The target was a phage portal protein.

Target sequence: MSSLSAFLNPIKAENRKVCVSDRFQENGKTVPFVIRPIGQDENEQIIRKHTKKDKKGVEYFDRVAYNQELVAAAVVEPDLKSEELQKAYGVIGEAKLLTKMLYIGEYAELMQEVQELSGLDKDINDDIEEAKN

Starting minibinder sequence: MSEYDYLNLFLDAFYAYIDTKSAAPLDAMEAALRKLDEFGGDYSGYWRVYEKSLRRYEARVRQ

Here is the predicted structure of the unmutated complex.
């Protein structure tokens, strides 16, 4: 069996539960957000969406808007596409919904968890060295 | 500069740190956070992002 089989059937990274706030409860218990890893193709699509031009035609990158869409794309639960949820918060769109649901500190914690899950913040070599300690 | 502008600077620096794993982006993250604090909001979550990045950098440099 060649190594091709390994690349045809990779082990998928698991979703992660993240409790960024006690404000979201069901039956008195905190309900976590659930996030998924973001693939490189999806990341590149979001990068291109937020690469804009100013009045002089010079390209610039809106990192805040990119980050908001990236984080929103990673959220599996709650379903940010839900029309009922968006209406309850008075917004249209997944990224705007998320910014309405969370205080600044809660959002920052979710952002960091999304980055860690997708491996954007991690160096495989650093993980190897930590395992030796 | 506006609060939004400083948040852009912080995030640019954070992603630059992720890409380079170097010290200059970390300094830029801290500088942006100090400015964000001047707006009166609670940026403790973003400070935690910076502090975690810094600790990882320091651990890596010491190896």
């Amino acid at each position: 069996m060649s190594s091709l089989s390994a690349f045809l059937n990779p082990i998928k990274a698991e979703n992660r539960k993240v409790c960024v706030s006690d404000r979201f409860q069901e039956n008195g218990k905190t309900v976590p957000f659930v996030i998924r890893p973001i693939g490189q193709d999806e990341n590149e699509q979001i990068i291109r969406k937020h690469t804009k031009k100013d009045k002089k035609g010079v390209e610039y990158f809106d990192r805040v808007a990119y980050n908001q869409e990236l984080v929103a794309a990673a959220v599996v639960e709650p379903d940010l596409k839900s029309e009922e949820l968006q209406k309850a918060y008075g917004v249209i769109g997944e990224a705007k919904l998320l910014t309405k649901m969370l205080y600044i500190g809660e959002y920052a914690e979710l952002m960091q968890e999304v980055q860690e899950l997708s491996g954007l913040d991690k160096d495989i070599n650093d993980d190897i060295e930590e395992a030796k300690n | 500069m506006s609060e939004y502008d400083y948040l852009n600077l912080f995030l640019d620096a954070f992603y630059a740190y992720i890409d380079t794993k170097s010290a200059a982006p970390l300094d830029a993250m801290e500088a942006a956070l100090r400015k964000l604090d001047e707006f009166g909001g609670d940026y403790s979550g973003y400070w935690r992002v910076y502090e975690k990045s810094l600790r990882r950098y320091e651990a890596r440099v010491r190896q």

All structures and binding effects described here were predicted by computation, and none was measured experimentally.

The first mutant of the binder, D12→L/R56→P, was predicted to destabilize the complex. Neither it nor the starting design could be placed reliably on the target, so contacts could not explain the result. Proline tends to disrupt helices and may have done so in binder helix 3, but its effect was not separated from the loss of charge in helix 1. The starting design remained the template, the best design so far and the basis for the next mutant.

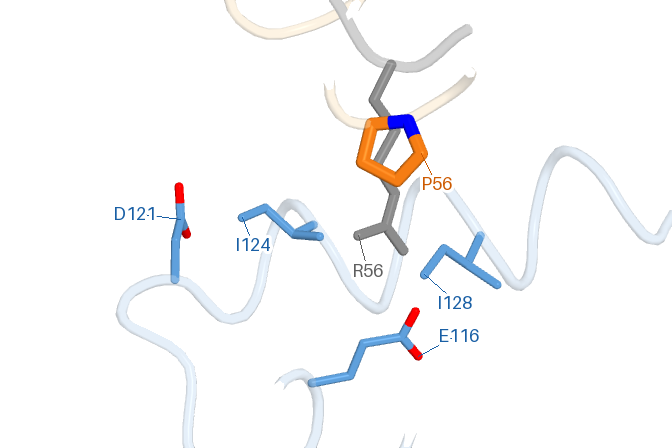
R56→P with target E116, D121, I124 and I128; close-ups show the old side chain in gray, the new one in orange and target residues in blue. The close-ups each come from a single predicted structure, whose polar contacts are dashed; only those that persist from model to model count as bonds in the text.

F14→Q had a large positive predicted effect. The binder now took up a defined position, with Q14 in helix 1 hydrogen-bonded to Q115 on a target helix. An amide can pair with another amide in a way that a phenyl ring cannot, which probably helped to seat the helix. This mutant became the template.

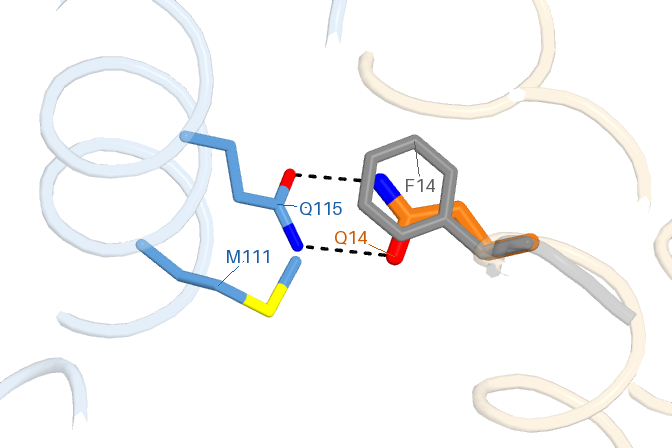
F14→Q with target M111 and Q115.

I18→R was disfavored by the calculation. In the template, I18 of helix 1 rested against target loop residues L120 and D121. Arginine kept those contacts and added a salt bridge to D121 and a hydrogen bond to target Q115, while binder R56 reached target D126. These gains did not explain the result, although the cost of partly burying a charge may have outweighed them.

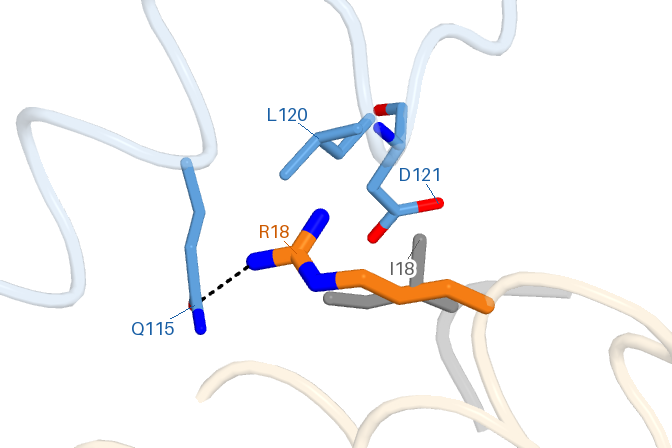
I18→R beside target Q115, L120 and D121.

For Q14→Y, the predicted effect was negative. Tyrosine lay against target M111, Q115 and D121 and hydrogen-bonded to D121, and binder R56 gained contacts with target D123 and D126. The hydrogen bond from position 14 to Q115 was lost, however, suggesting that this pairing mattered more than the extra surface covered by a ring.

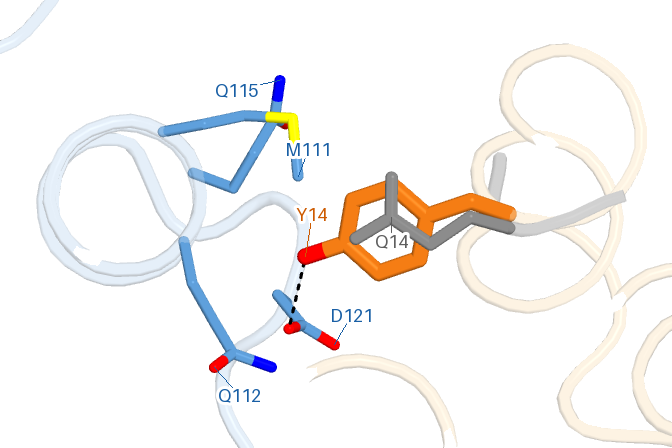
Q14→Y among target M111, Q112, Q115 and D121.

The double mutant L11→D/K52→Q was predicted to destabilize the complex severely. Binder L11 had nestled among target R63, V64, N67 and M111, and K52 in helix 3 had formed a salt bridge with target E116. The mutant had no dependable binding mode. A carboxylate in leucine's partly nonpolar site was a plausible cause, though the substitutions were not tested separately.

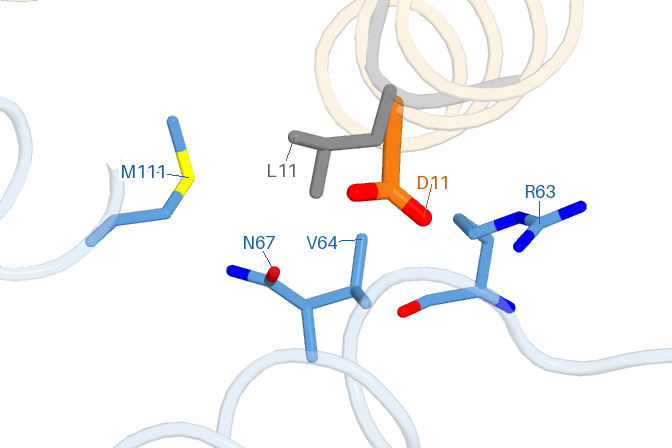
L11→D superimposed on the template's pose, with target R63, V64, N67 and M111.

The calculation strongly disfavored Y15→H. From helix 1, the tyrosine had leaned on target R63 and Y66 and hydrogen-bonded to N67 and Q115, linking two target helices. With histidine, the binder's placement became uncertain. The shorter side chain presumably could not span the same partners, despite being aromatic and polar.

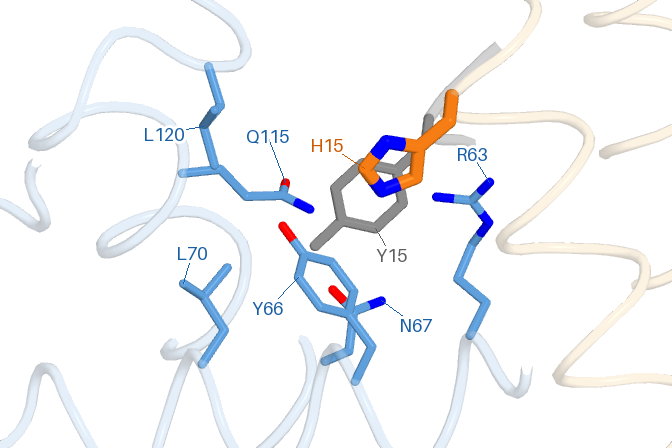
Y15→H with target R63, Y66, N67 and Q115.

Y4→F/D12→K had a strongly negative predicted effect. In the template's helix 1, Y4 had touched target V64 and hydrogen-bonded to target D62, while D12 had formed a salt bridge with target R63. The mutant could not be positioned with confidence. Removing the hydroxyl, putting a positive charge beside an arginine, or both could have been responsible.

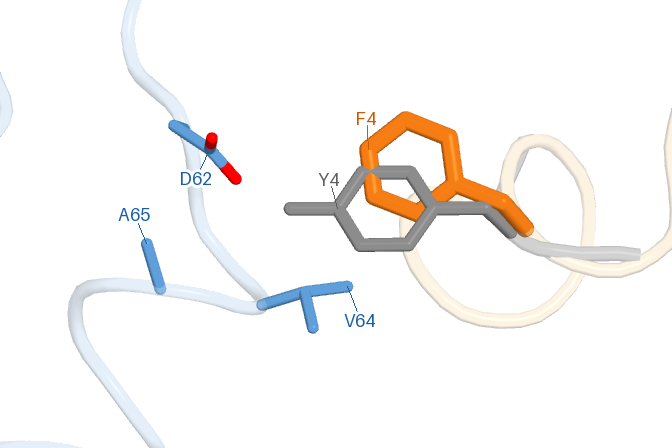
Y4→F overlaid on the template's pose, with target D62, V64 and A65.

Y15→T was predicted to destabilize the complex greatly, and no trustworthy arrangement of the two chains emerged. Threonine retained a hydroxyl, but probably held it too close to the backbone to reach target N67 and Q115. It also lacked a ring to lay against target R63 and Y66.

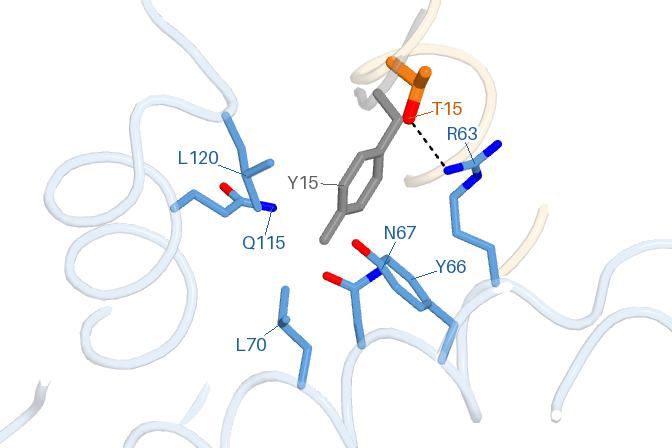
Y15→T beside target R63, Y66, N67 and Q115.

Y15→E was heavily disfavored by the calculation and likewise left the binding mode unresolved. Glutamate can accept hydrogen bonds and might in principle have paired with target R63, but that apparently could not replace tyrosine's flat surface and hydrogen-bond donor. The template still carried only F14→Q.

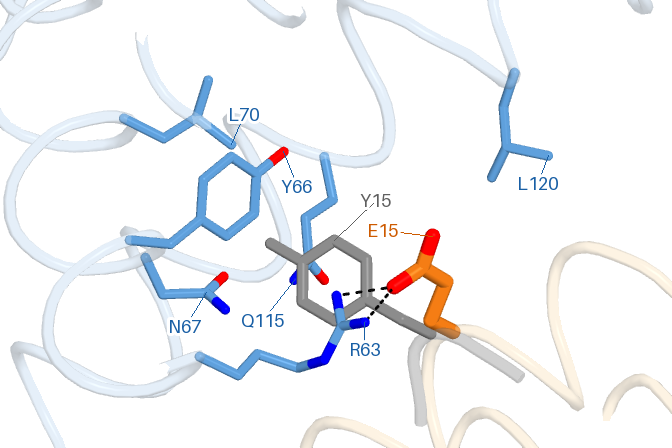
Y15→E among target R63, Y66, N67 and Q115.

G41→P/K52→Q was predicted to stabilize the complex. Binder G41, in a loop, had made no consistent contact, whereas proline grazed target I104. Position 52 exchanged its salt bridge to target E116 for a hydrogen bond to target Q112. A stiffer loop, the new amide pairing or both may have helped. The result also pointed to L11→D as the likelier source of damage in L11→D/K52→Q. Both G41→P and K52→Q were carried into the template.

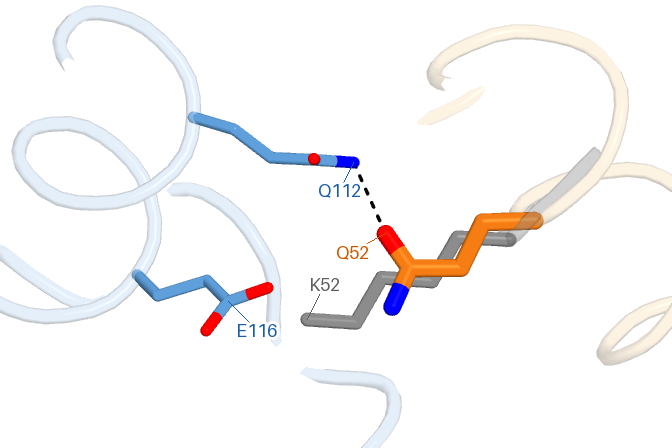
K52→Q with target Q112 and E116.

The predicted effect of L11→W/Q52→S was negative. Tryptophan kept target R63 and M111 and reached A108, but gave up V64 and N67. Serine only brushed target Q112, without the hydrogen bond. Elsewhere, binder L7 and D12 lost their packing against target V64 and R63, respectively, although binder K21 gained a salt bridge to target D121 and binder V49 met target A108. The bulky indole may have shifted helix 1, but either substitution could have contributed.

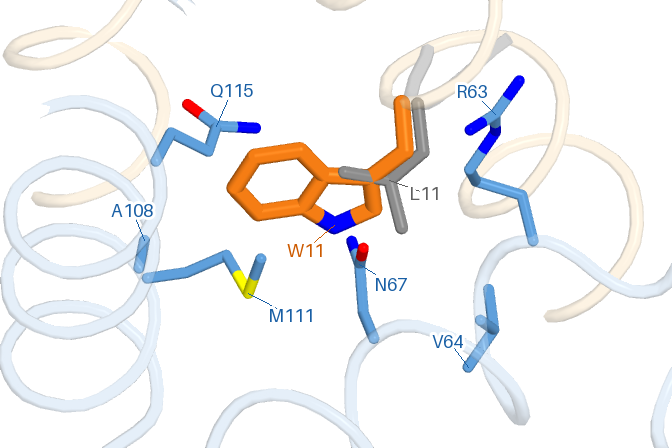
L11→W with target R63, V64, N67, A108 and M111.

Y15→T, made this time on the updated template, was strongly disfavored by the calculation. Here the binder could be placed, and threonine touched and hydrogen-bonded to target R63. Tyrosine's links to target Y66, N67 and Q115 were all missing, supporting the idea that a short side chain could not bridge the two target helices.

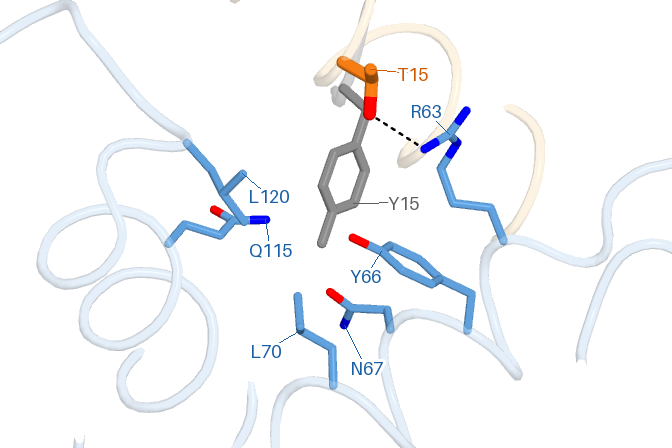
Y15→T with target R63, Y66, N67 and Q115.

Y15→F/Y43→F was predicted to destabilize the complex substantially. F15 still lay against target R63 and Y66 but could not hydrogen-bond to N67 or Q115. In the binder's loop, F43 no longer held the contact that tyrosine had made with target I104. An important role for the Y15 hydroxyl would fit the other mutants at that position, though the change at 43 may have shared the blame.

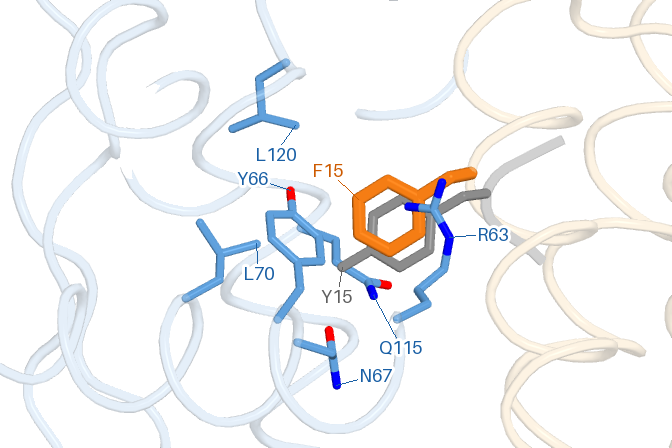
Y15→F beside target R63, Y66, N67 and Q115.

L11→Y/G45→K produced a large negative predicted effect. Y11 stayed against target R63, V64 and N67 but lost M111. In binder helix 3, G45 had lightly contacted target G105 and A108; lysine pressed against G105 and formed a salt bridge with target E109. Packing was lost between binder D12 and target R63, and between binder Y46 and target I104. One or both larger side chains may have wedged the surfaces apart.

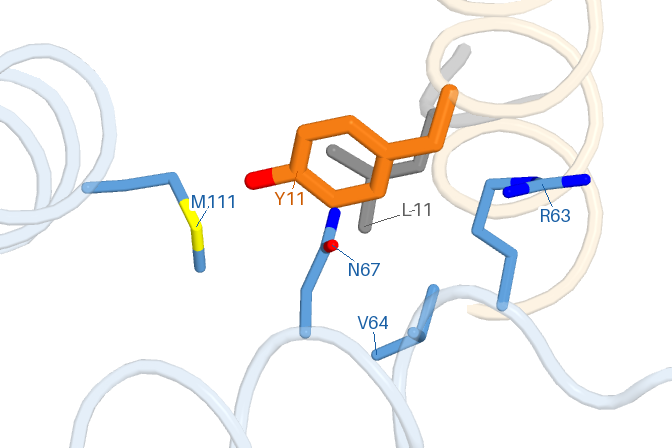
L11→Y with target R63, V64, N67 and M111.

N8→Q was essentially neutral in the calculation. Both amides, projecting from helix 1, hydrogen-bonded to the backbone of target R63 and V64 and rested on V64. Glutamine added a hydrogen bond to target D62, while binder Y4 lost its packing against that residue. The gain and loss may have canceled, and the template kept N8.

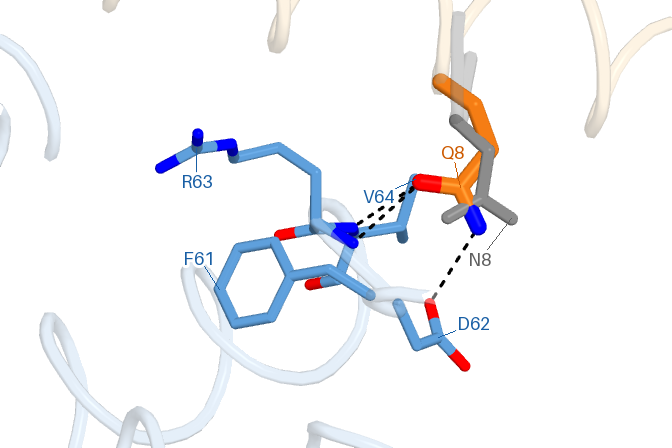
N8→Q with target F61, D62, R63 and V64.

L11→F was predicted to destabilize the complex sharply. Phenylalanine touched the same target residues as leucine, R63, V64, N67 and M111, but binder L7 no longer rested on V64, nor binder D12 on R63. Hydrophobicity alone therefore seemed insufficient, with the rigid ring perhaps fitting only at its neighbors' expense.

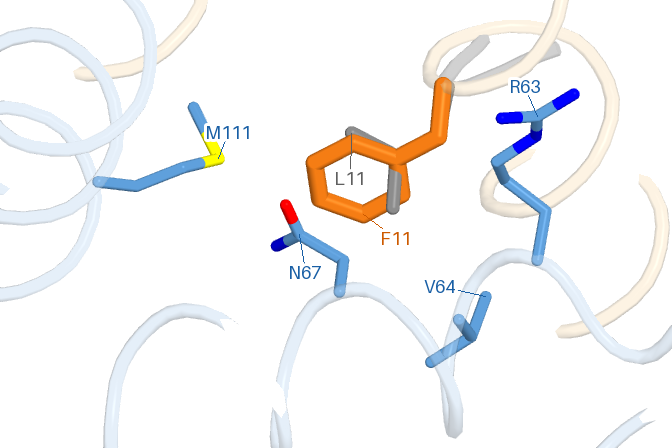
L11→F among target R63, V64, N67 and M111.

On its own, L11→Y was strongly disfavored by the calculation. Tyrosine retained all of leucine's partners and added a hydrogen bond to target N67, so the contacts did not account for the penalty. Together with the phenylalanine and tryptophan mutants, it suggested that this site suited a branched aliphatic shape better than a flat ring.

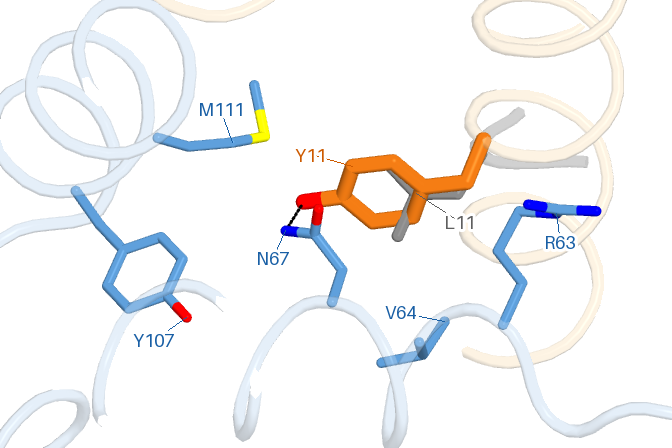
L11→Y with target R63, V64, N67, Y107 and M111.

I18→F was favored by the calculation. In this template, isoleucine only skimmed target Q115, L120 and D121, whereas phenylalanine settled against them. Binder Y15 also gained contact with target L120, and binder V49 with target A108 and M111. The ring probably filled space beside the target loop without the charge that arginine had brought. The substitution was kept.

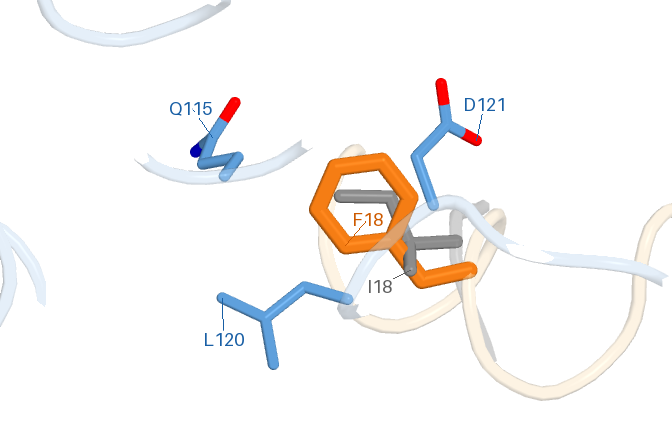
I18→F beside target Q115, L120 and D121.

The best design overall was F14→Q/I18→F/G41→P/K52→Q, which the calculation favored over the starting design by a wide margin.

Its sequence: MSEYDYLNLFLDAQYAYFDTKSAAPLDAMEAALRKLDEFGPDYSGYWRVYEQSLRRYEARVRQ

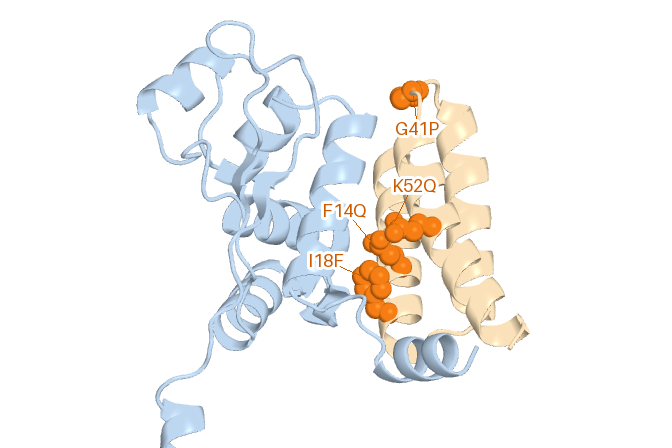
The whole final complex, with the target in pale blue, the binder in pale orange and side chains that differ from the start as orange spheres.

The predictions favored a binder whose helix 1 joined the target's D62–N67 stretch to the region around M111, Q115 and L120. At the center, they preferred leucine at binder position 11 against target V64 and M111, glutamine at 14 to pair with target Q115, tyrosine at 15 to bridge target N67 and Q115, and phenylalanine at 18 against the target loop. Binder Y4, an amide at 8 (asparagine or glutamine) and the acidic D12 held target D62–V64 through polar contacts, with binder L7 adding nonpolar packing.

The rest of the modelled interface was less directly tested. Binder P41, Y43 and Y46 covered target I104, and binder Y46 and V49 lay on target A108 and M111. Binder Q52, favored together with P41, hydrogen-bonded to target Q112. The binder's basic K21, R56 and R60 met the target's largely acidic D121–D126 stretch.

The predictions argued against aromatic rings at binder positions 11 and 14, shorter replacements for Y15, and arginine at 18. Judging only from double mutants, they also discouraged a charge at 11, reversing the charge at 12, a long side chain at 45, proline within helix 3 and removing the hydroxyls of interface tyrosines. Added hydrogen bonds or salt bridges often brought no predicted benefit, and the calculation appeared to reward side chains that fitted their sites while preserving their neighbors' contacts.